The target is the tumor necrosis factor alpha-induced protein 8-like protein of Drosophila pseudoobscura pseudoobscura. Its site is largely helical, with a nonpolar patch bordered by polar loops and basic side chains.

Target sequence: MADNVFKSQDIGLRAQKKILSRMATKNIAKTFIDGTTASLLDNLYRLCKMHTGNKAKAEKLIKNIIKIVIKIGVLHRNNQFSDEELQRAENFKRKFQNTQLSIISFYEVDYTFDLAYLQKSIAESQVALKSIVQPHLTDKSLGRIDEVFDFFGDAVLLETAFKPDSPYREVMGKIVADINSAMETGDI

Starting minibinder, 84 residues: SPSRSERIAKAFAPEIRSEEEAEIRLFRFFRLARETGDDDVDPFEFIELLLSYAGDRASRESKRAIIKKFFRFDDDNDDFKAAQ

This is the structural model for those sequences.
Amino acid sequence: MADNVFKSQDIGLRAQKKILSRMATKNIAKTFIDGTTASLLDNLYRLCKMHTGNKAKAEKLIKNIIKIVIKIGVLHRNNQFSDEELQRAENFKRKFQNTQLSIISFYEVDYTFDLAYLQKSIAESQVALKSIVQPHLTDKSLGRIDEVFDFFGDAVLLETAFKPDSPYREVMGKIVADINSAMETGDI
Amino acid sequence: SPSRSERIAKAFAPEIRSEEEAEIRLFRFFRLARETGDDDVDPFEFIELLLSYAGDRASRESKRAIIKKFFRFDDDNDDFKAAQ
Repeated sequence: MADNVFKSQDIGLRAQKKILSRMATKNIAKTFIDGTTASLLDNLYRLCKMHTGNKAKAEKLIKNIIKIVIKIGVLHRNNQFSDEELQRAENFKRKFQNTQLSIISFYEVDYTFDLAYLQKSIAESQVALKSIVQPHLTDKSLGRIDEVFDFFGDAVLLETAFKPDSPYREVMGKIVADINSAMETGDI
Repeated sequence: SPSRSERIAKAFAPEIRSEEEAEIRLFRFFRLARETGDDDVDPFEFIELLLSYAGDRASRESKRAIIKKFFRFDDDNDDFKAAQ
């Protein structure tokens, strides 16, 4: 394999295209998923696949994230959020940034991982997100939000991902890099 | 050159005169796409173009009704194809 180095954007576009072709949402998804976000989704897919050993489960989880993001984008572009809901979106952004910074810190500093703290941070972000979207999404879509947050809040996943000599160390490094890149550009 | 979703949305948009008619058109579109197996039609692109063509003529409440109906149809078509 000559020259196996892929740009994160190119890798994300391949994962995005494959998943999106099955969802028939590929054109509008390009509008809402830039290269940095696409790289993050690709690396989250790899983490899910490594942890579950199940390609179909990993694809379904990432498709749930993509659909949620697209539906939020449709609501926002068509002015469906109230001023109060837009204010709650700022609260969600702060809580989600705290979760992201915790992930970065626990990855970069050995033996600092705190499961209860991270699980609480993830759960608070979930509640904040649902407070914005609950009157606009179906019960099934709200359940998909829960499914995503429950997966990434799982004790076994988090303990395995952050333990010394983690088998997920390489993919976690790519996820942390993608989060750092997105935070520096203001995309997240 | 316009996408397939764009061509279909343009054909449906001029006939939308009420919230109820918009729901009927959306219902027909998704039923037809499901029955023909037409994977080239992007349902989110379609709904965005339909709402765009409705423009300022559709109230916020009418757009909300269309969006919620579409989300329900999309959820009902969830991972059926992807499960294989």

On the target, the patch includes Ile28, Ile70, Val74, Leu75 and Leu137, and the basic residues include Lys67, Lys71, Arg77, Lys140 and Arg144. The binder faces them mainly with helices 3 and 4. Each variant changes the incumbent, the best binder so far, and is compared with it. All structures and all shifts in binding are computed predictions, with no experiment to confirm them.

## Variant 1

Pro43Tyr/Phe44His/Phe71Trp/Asp74Tyr alters both helices. Binder Pro43 rests on target Ala24, the two phenylalanines cover the patch, and Asp74 pairs with target Lys67 and Lys71. By the model, this variant is far less likely to bind. No reliable pose emerges, so the loss cannot be traced to any one change.

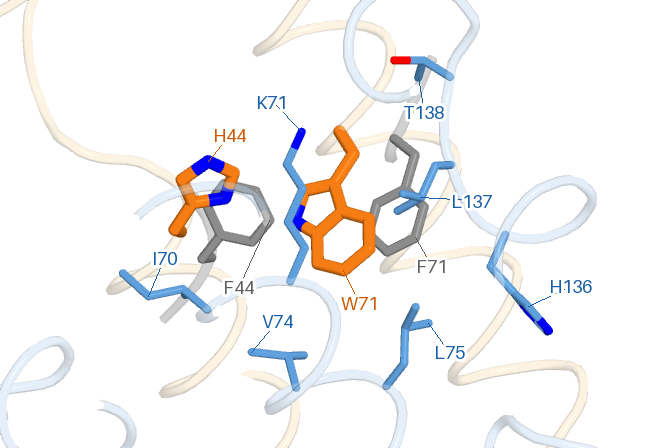
Phe71Trp and Phe44His near target Ile70, Lys71 and Leu137, with old side chains gray, new ones orange and target residues blue. Only one of the repeated predictions is pictured each time, with dashes for its possible hydrogen bonds; some don't hold up in repeat predictions, and the text doesn't count them.

## Variant 2

In Glu48Lys/Leu51Thr/Arg64Tyr/Phe71Ile, the outgoing residues contact, respectively, target Arg77, Asn78, Gln80 and the patch. Binding is predicted to be less likely. Binder Lys48 gives up a salt bridge for a hydrogen bond to target Thr31, Thr51 only grazes target Asn78, and Ile71 misses target Val74 and Leu75. These losses probably outweigh the new hydrogen bond from Tyr64 to target His136.

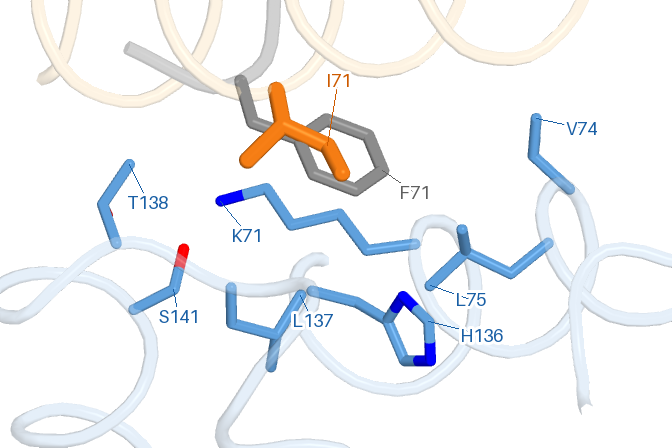
Phe71Ile with target Lys71, Val74, Leu75 and Leu137.

## Variant 3

Phe44Val/Ile67Phe replaces a ring lying against target Ile28, Ile70 and Lys71, and an isoleucine against target Val74, Asn78 and Gln80. The model finds binding far less likely and cannot place the binder with confidence. Valine may leave a gap, or the new phenylalanine may crowd its neighbors.

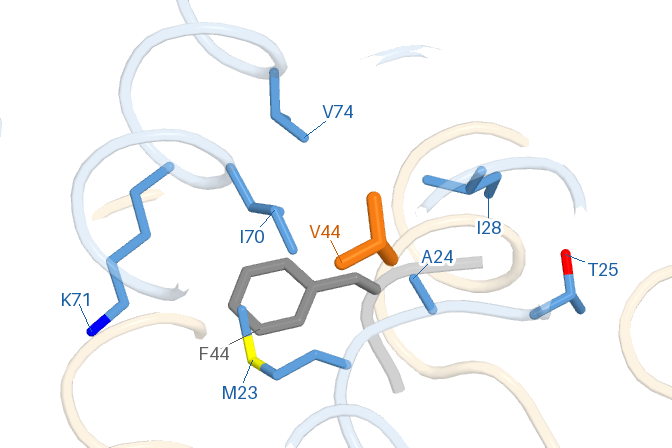
Phe44Val with target Ile28, Ile70 and Lys71.

## Variant 4

Lys68Met/Asp75Glu/Asp78Tyr falls within helix 4. Binder Lys68 hydrogen-bonds to the backbone of target Pro135, both aspartates pair with target Arg144, and Asp75 also engages target Lys71, Thr138 and Ser141. The result is far less likely to bind, by the model, and its pose is uncertain. Lengthening one acid and removing another plausibly disrupts this polar network.

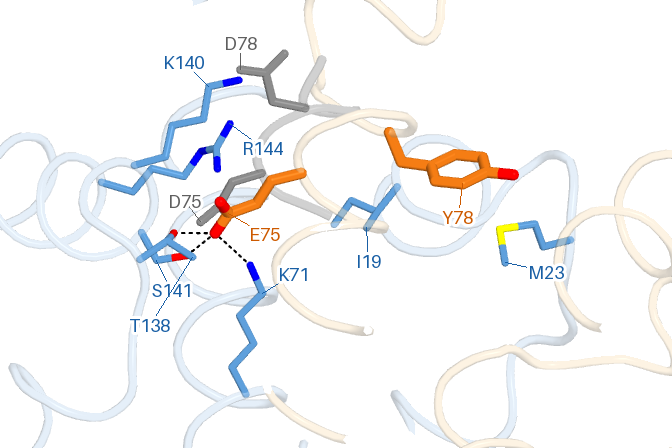
Asp75Glu and Asp78Tyr with target Lys71, Thr138, Lys140 and Arg144.

## Variant 5

Before Glu48Ile/Ser52Asp/Lys68Gln/Asp74Glu, binder Glu48 lies on target Ile28 and Val74 while pairing with Arg77, and Ser52 has no steady partner. Binder Lys68 meets target Pro135, and Asp74 meets target Lys67 and Lys71. The model makes this variant more likely to bind, and it becomes the incumbent.

In a shifted pose, Ile48 nestles against target Ile28, Phe32 and Val74, while Asp52 takes over the bridge to target Arg77. Gln68 bonds to the backbone of target His136, and Glu74 keeps both lysines. Giving the nonpolar surface and the arginine separate partners may help, although no change is tested alone.

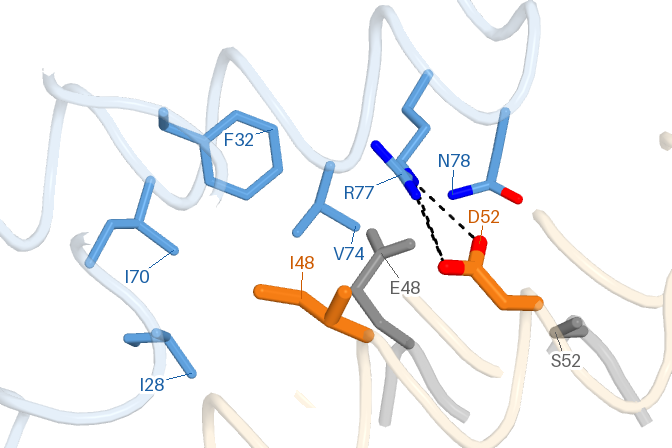
Glu48Ile and Ser52Asp with target Ile28, Phe32, Val74 and Arg77.

## Variant 6

Phe44Tyr/Ile48Trp/Asp75Asn enlarges the residues on target Ile70 and Ile28 and neutralizes the acid beside target Thr138 and Lys140. Predicted binding is about as likely as before, so the incumbent stays. Tyr44 extends to target Met23 and Thr25, Trp48 reaches target Gly73 and Arg77, and Asn75 hydrogen-bonds to target Lys71, Thr138, Ser141 and Arg144. Each seems able to fill its predecessor's role.

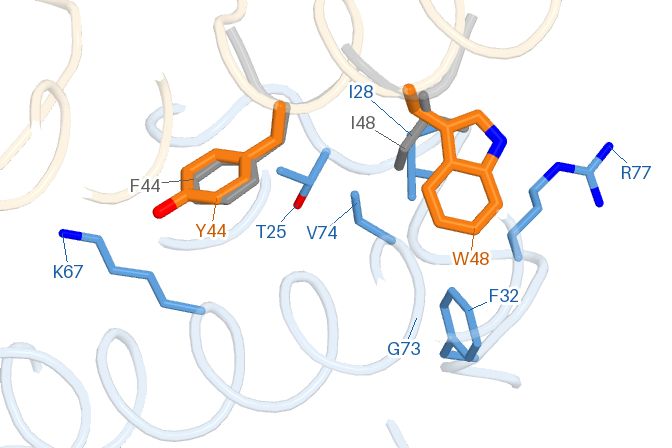
Phe44Tyr and Ile48Trp with target Thr25, Ile28, Phe32 and Arg77.

## Variant 7

Glu45Tyr/Ile67Asn/Phe71Thr/Asp75Leu replaces a glutamate that brushes target Ile28, nonpolar residues on target Val74 and Leu75, and the acid bonded to target Thr138. Binding becomes far less likely in the model, with no dependable pose. Polar groups facing the patch and a leucine facing the polar border are both plausible mismatches.

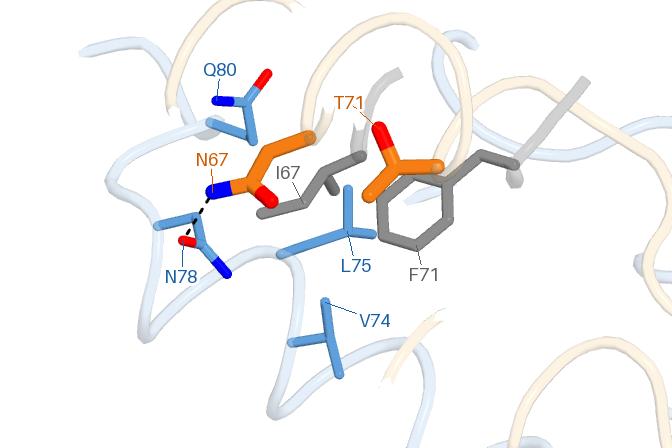
Phe71Thr and Ile67Asn near target Val74, Leu75, Asn78 and Gln80, with the old binder laid onto the new pose.

## Variant 8

Ile48Trp/Asp52Tyr/Asp78Tyr exchanges the isoleucine on the patch, the acid paired with target Arg77, and the acid paired with target Lys67 and Arg144. By the model, the variant is less likely to bind. The pose moves, and Trp48 still covers the patch, but both tyrosines make only glancing contact. Since variant 6 tolerates Trp48, the lost salt bridges are the likelier cause.

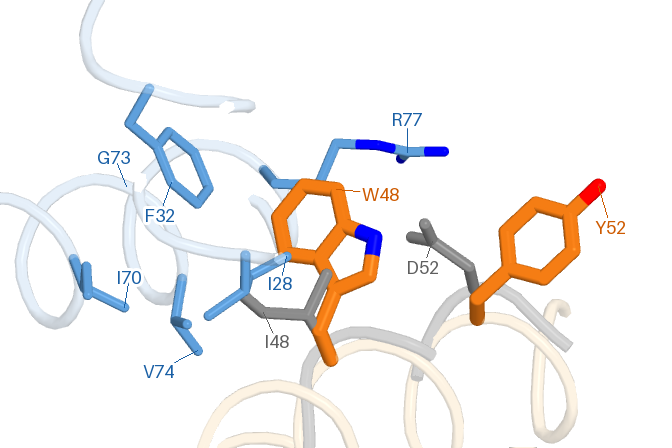
Ile48Trp and Asp52Tyr with target Ile28, Phe32, Val74 and Arg77.

## Variant 9

Val41Ile/Asn77Tyr changes a loop residue and a helix 4 residue, neither in steady contact with the target. The model rates this variant far more likely to bind, and both changes are carried forward. The new side chains also lack steady partners, so contacts do not explain the gain. An effect on the binder's own conformation is possible.

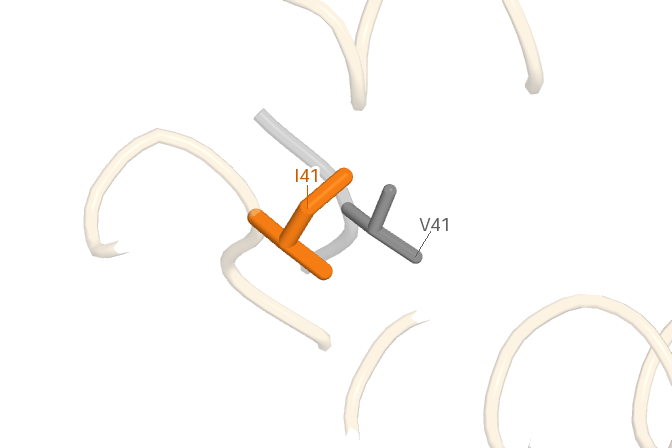
Val41Ile, with no target residue near enough to draw.

## Variant 10

In Asp42Tyr/Arg64Trp/Arg72Gly/Asp75Gly, binder Asp42 and Arg72 start with little or no target contact. Arg64 bonds to target Pro135 and His136, and Asp75 to target Lys71 and Thr138. The variant is predicted to be far less likely to bind, and its placement is unresolved. Polar contacts are probably lost, and the glycines may also loosen helix 4.

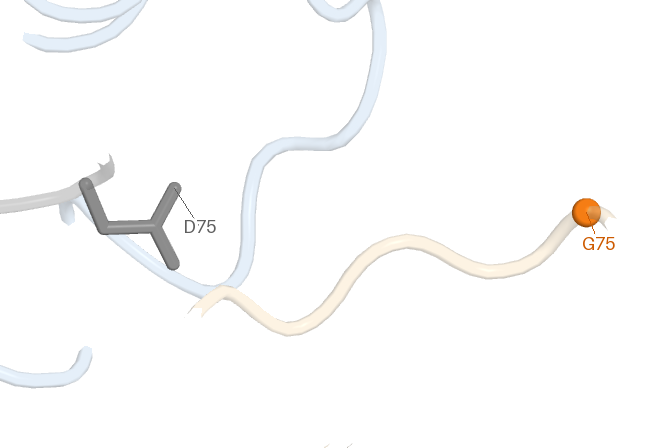
Asp75Gly, with the old binder laid onto the new pose and no target residue near enough to draw.

## Variant 11

Lys63His/Ile67Phe/Phe71Ser/Glu74Asp runs along helix 4. Binder Lys63 and Ile67 lean on target Asn78, Phe71 sits on target Lys71, Leu75 and Leu137, and Glu74 pairs with target Lys67 and Lys71. Modelled binding is far less likely, and no trustworthy pose results. Serine probably cannot replace the ring's packing, though Ile67Phe, shared with variant 3, is also suspect.

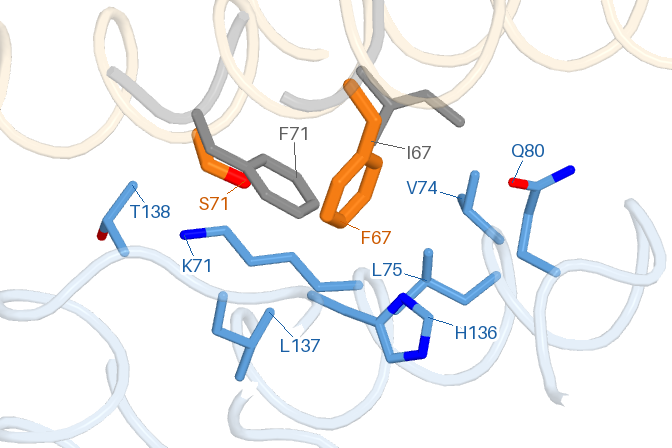
Ile67Phe and Phe71Ser with target Val74, Leu75, Gln80 and Leu137.

## Variant 12

Glu45Asp/Phe71Trp shortens an acid with no steady partner and enlarges the ring on target Leu75 and Leu137. The computed likelihood of binding is essentially unchanged, and neither change is kept. Asp45 reaches target Ile28 and Ala29, while Trp71 adds target Val74, Thr138 and a bond to the His136 backbone. Packing lost at binder Ile48 and Ile67 may offset these additions.

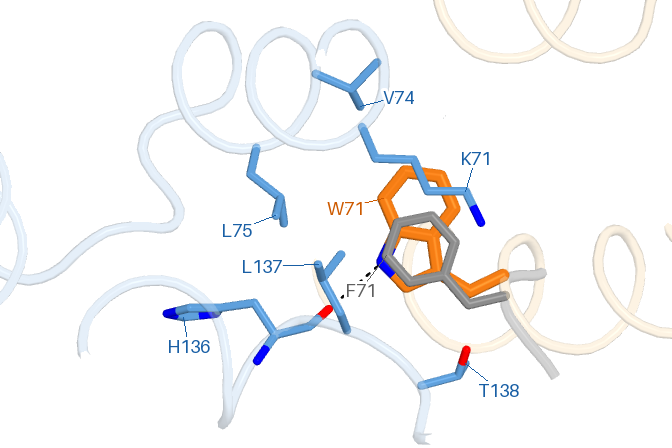
Phe71Trp with target Val74, Leu75, His136 and Leu137.

## Variant 13

Asp39Pro/Ser62Leu/Phe80Trp affects a loop position and two in helix 4, all without steady target contact. This variant is slightly more likely to bind, by the model, and becomes the incumbent. Pro39 just brushes target Lys18, and the other two still have no steady partner. Contacts offer little explanation, though proline might stiffen the loop.

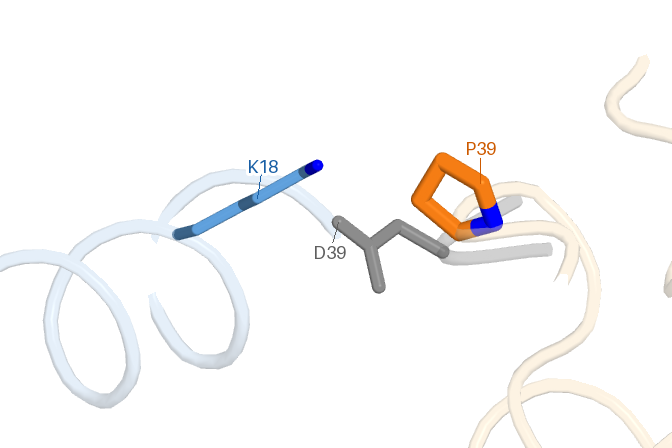
Asp39Pro near target Lys18, with the old binder laid onto the new pose.

## Variant 14

Arg25Tyr/Phe27Ser/Leu49His/Gln68Lys replaces two helix 2 residues outside the interface, a leucine grazing target Ile28, and the glutamine bonded to target His136. The model finds binding about equally likely, and the incumbent stands. His49 gains a hydrogen bond to target Thr25 while Lys68 holds no steady contact, so the effects may cancel.

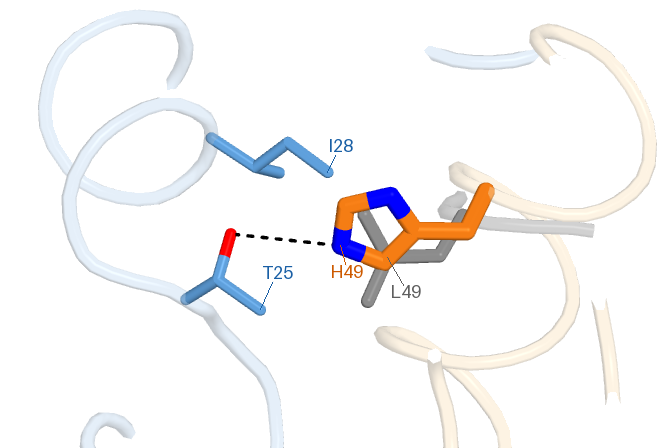
Leu49His with target Thr25 and Ile28.

## Variant 15

In Asp42Val/Phe44His/Glu45Met/Ile47Leu, binder Phe44 starts against target Lys67, Ile70 and Lys71, and Glu45 pairs with target Arg22. Asp42 and Ile47 make only faint contact. Binding is far less likely, according to the model.

The pose shifts and every new side chain touches the target, with His44 keeping the old ring's neighbors. However, binder positions 45, 75 and 78 lose salt bridges, and binder Arg4 approaches target Arg22 and Lys26. Poorer charge pairing and a more polar ring at 44 may both contribute.

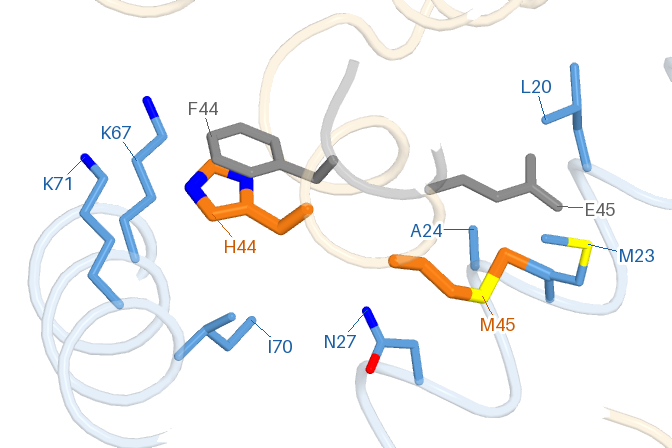
Phe44His and Glu45Met with target Met23, Asn27, Lys67 and Ile70.

## Variant 16

Ser3Gln/Phe71Trp changes a serine that skims target Arg22 and the ring on target Lys71, Leu75 and Leu137. By the model, the variant is about as likely to bind as the incumbent, which is retained. Gln3 has no steady partner, and Trp71 makes the same contacts as in variant 12. The larger ring appears to fit without adding a net benefit.

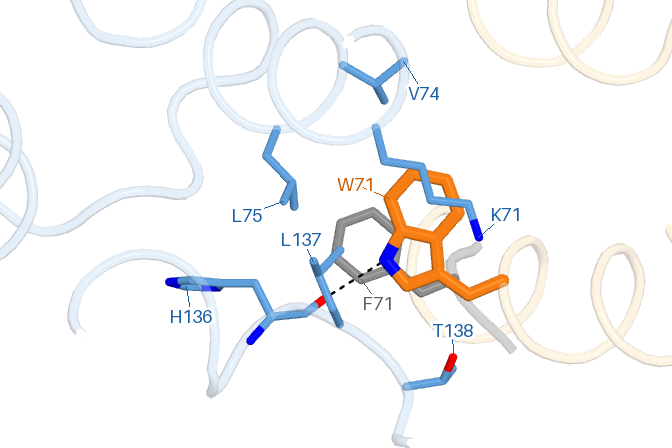
Phe71Trp with target Lys71, Leu75, His136 and Thr138.

## What the predictions favor

The best design is variant 13, which is predicted to be far more likely to bind than the start. It combines Glu48Ile/Ser52Asp/Lys68Gln/Asp74Glu, Val41Ile/Asn77Tyr and Asp39Pro/Ser62Leu/Phe80Trp.

Final sequence: SPSRSERIAKAFAPEIRSEEEAEIRLFRFFRLARETGDPDIDPFEFIILLLDYAGDRASRELKRAIIQKFFRFEDDYDDWKAAQ

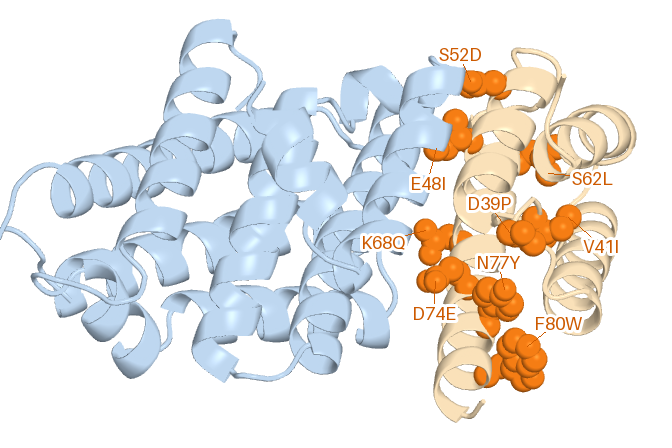
The final complex, with the target pale blue, the binder pale orange and side chains that differ from the start as orange spheres.

The predictions favor a nonpolar center on the binder, with aromatic rings at 44 and 71 and isoleucines at 48 and 67 covering the target's patch. Tyrosine at 44 and tryptophan at 48 or 71 appear tolerated, without clear advantage. Around this center they favor acids: Asp52 for target Arg77, Glu74 for target Lys67 and Lys71, and Asp75, Asp78 and Asp79 for the region around target Lys140 and Arg144. Binder Glu6, Asp40 and Glu45 meet target Lys26 or Arg22, while binder Arg60, Arg64 and Gln68 hydrogen-bond to the target's loops. The binder's Ile41 and Tyr77 are strongly favored as a pair, despite making no steady target contact.

Because changes come in groups, preferences at single positions remain inferences. The predictions disfavor designs with small side chains at binder 44 or 71, histidine at 44, phenylalanine or asparagine at 67, lysine at 48, or tyrosine in place of the acids at 52 and 78. At 75 they favor a short polar side chain, aspartate or asparagine, over glutamate, leucine or glycine.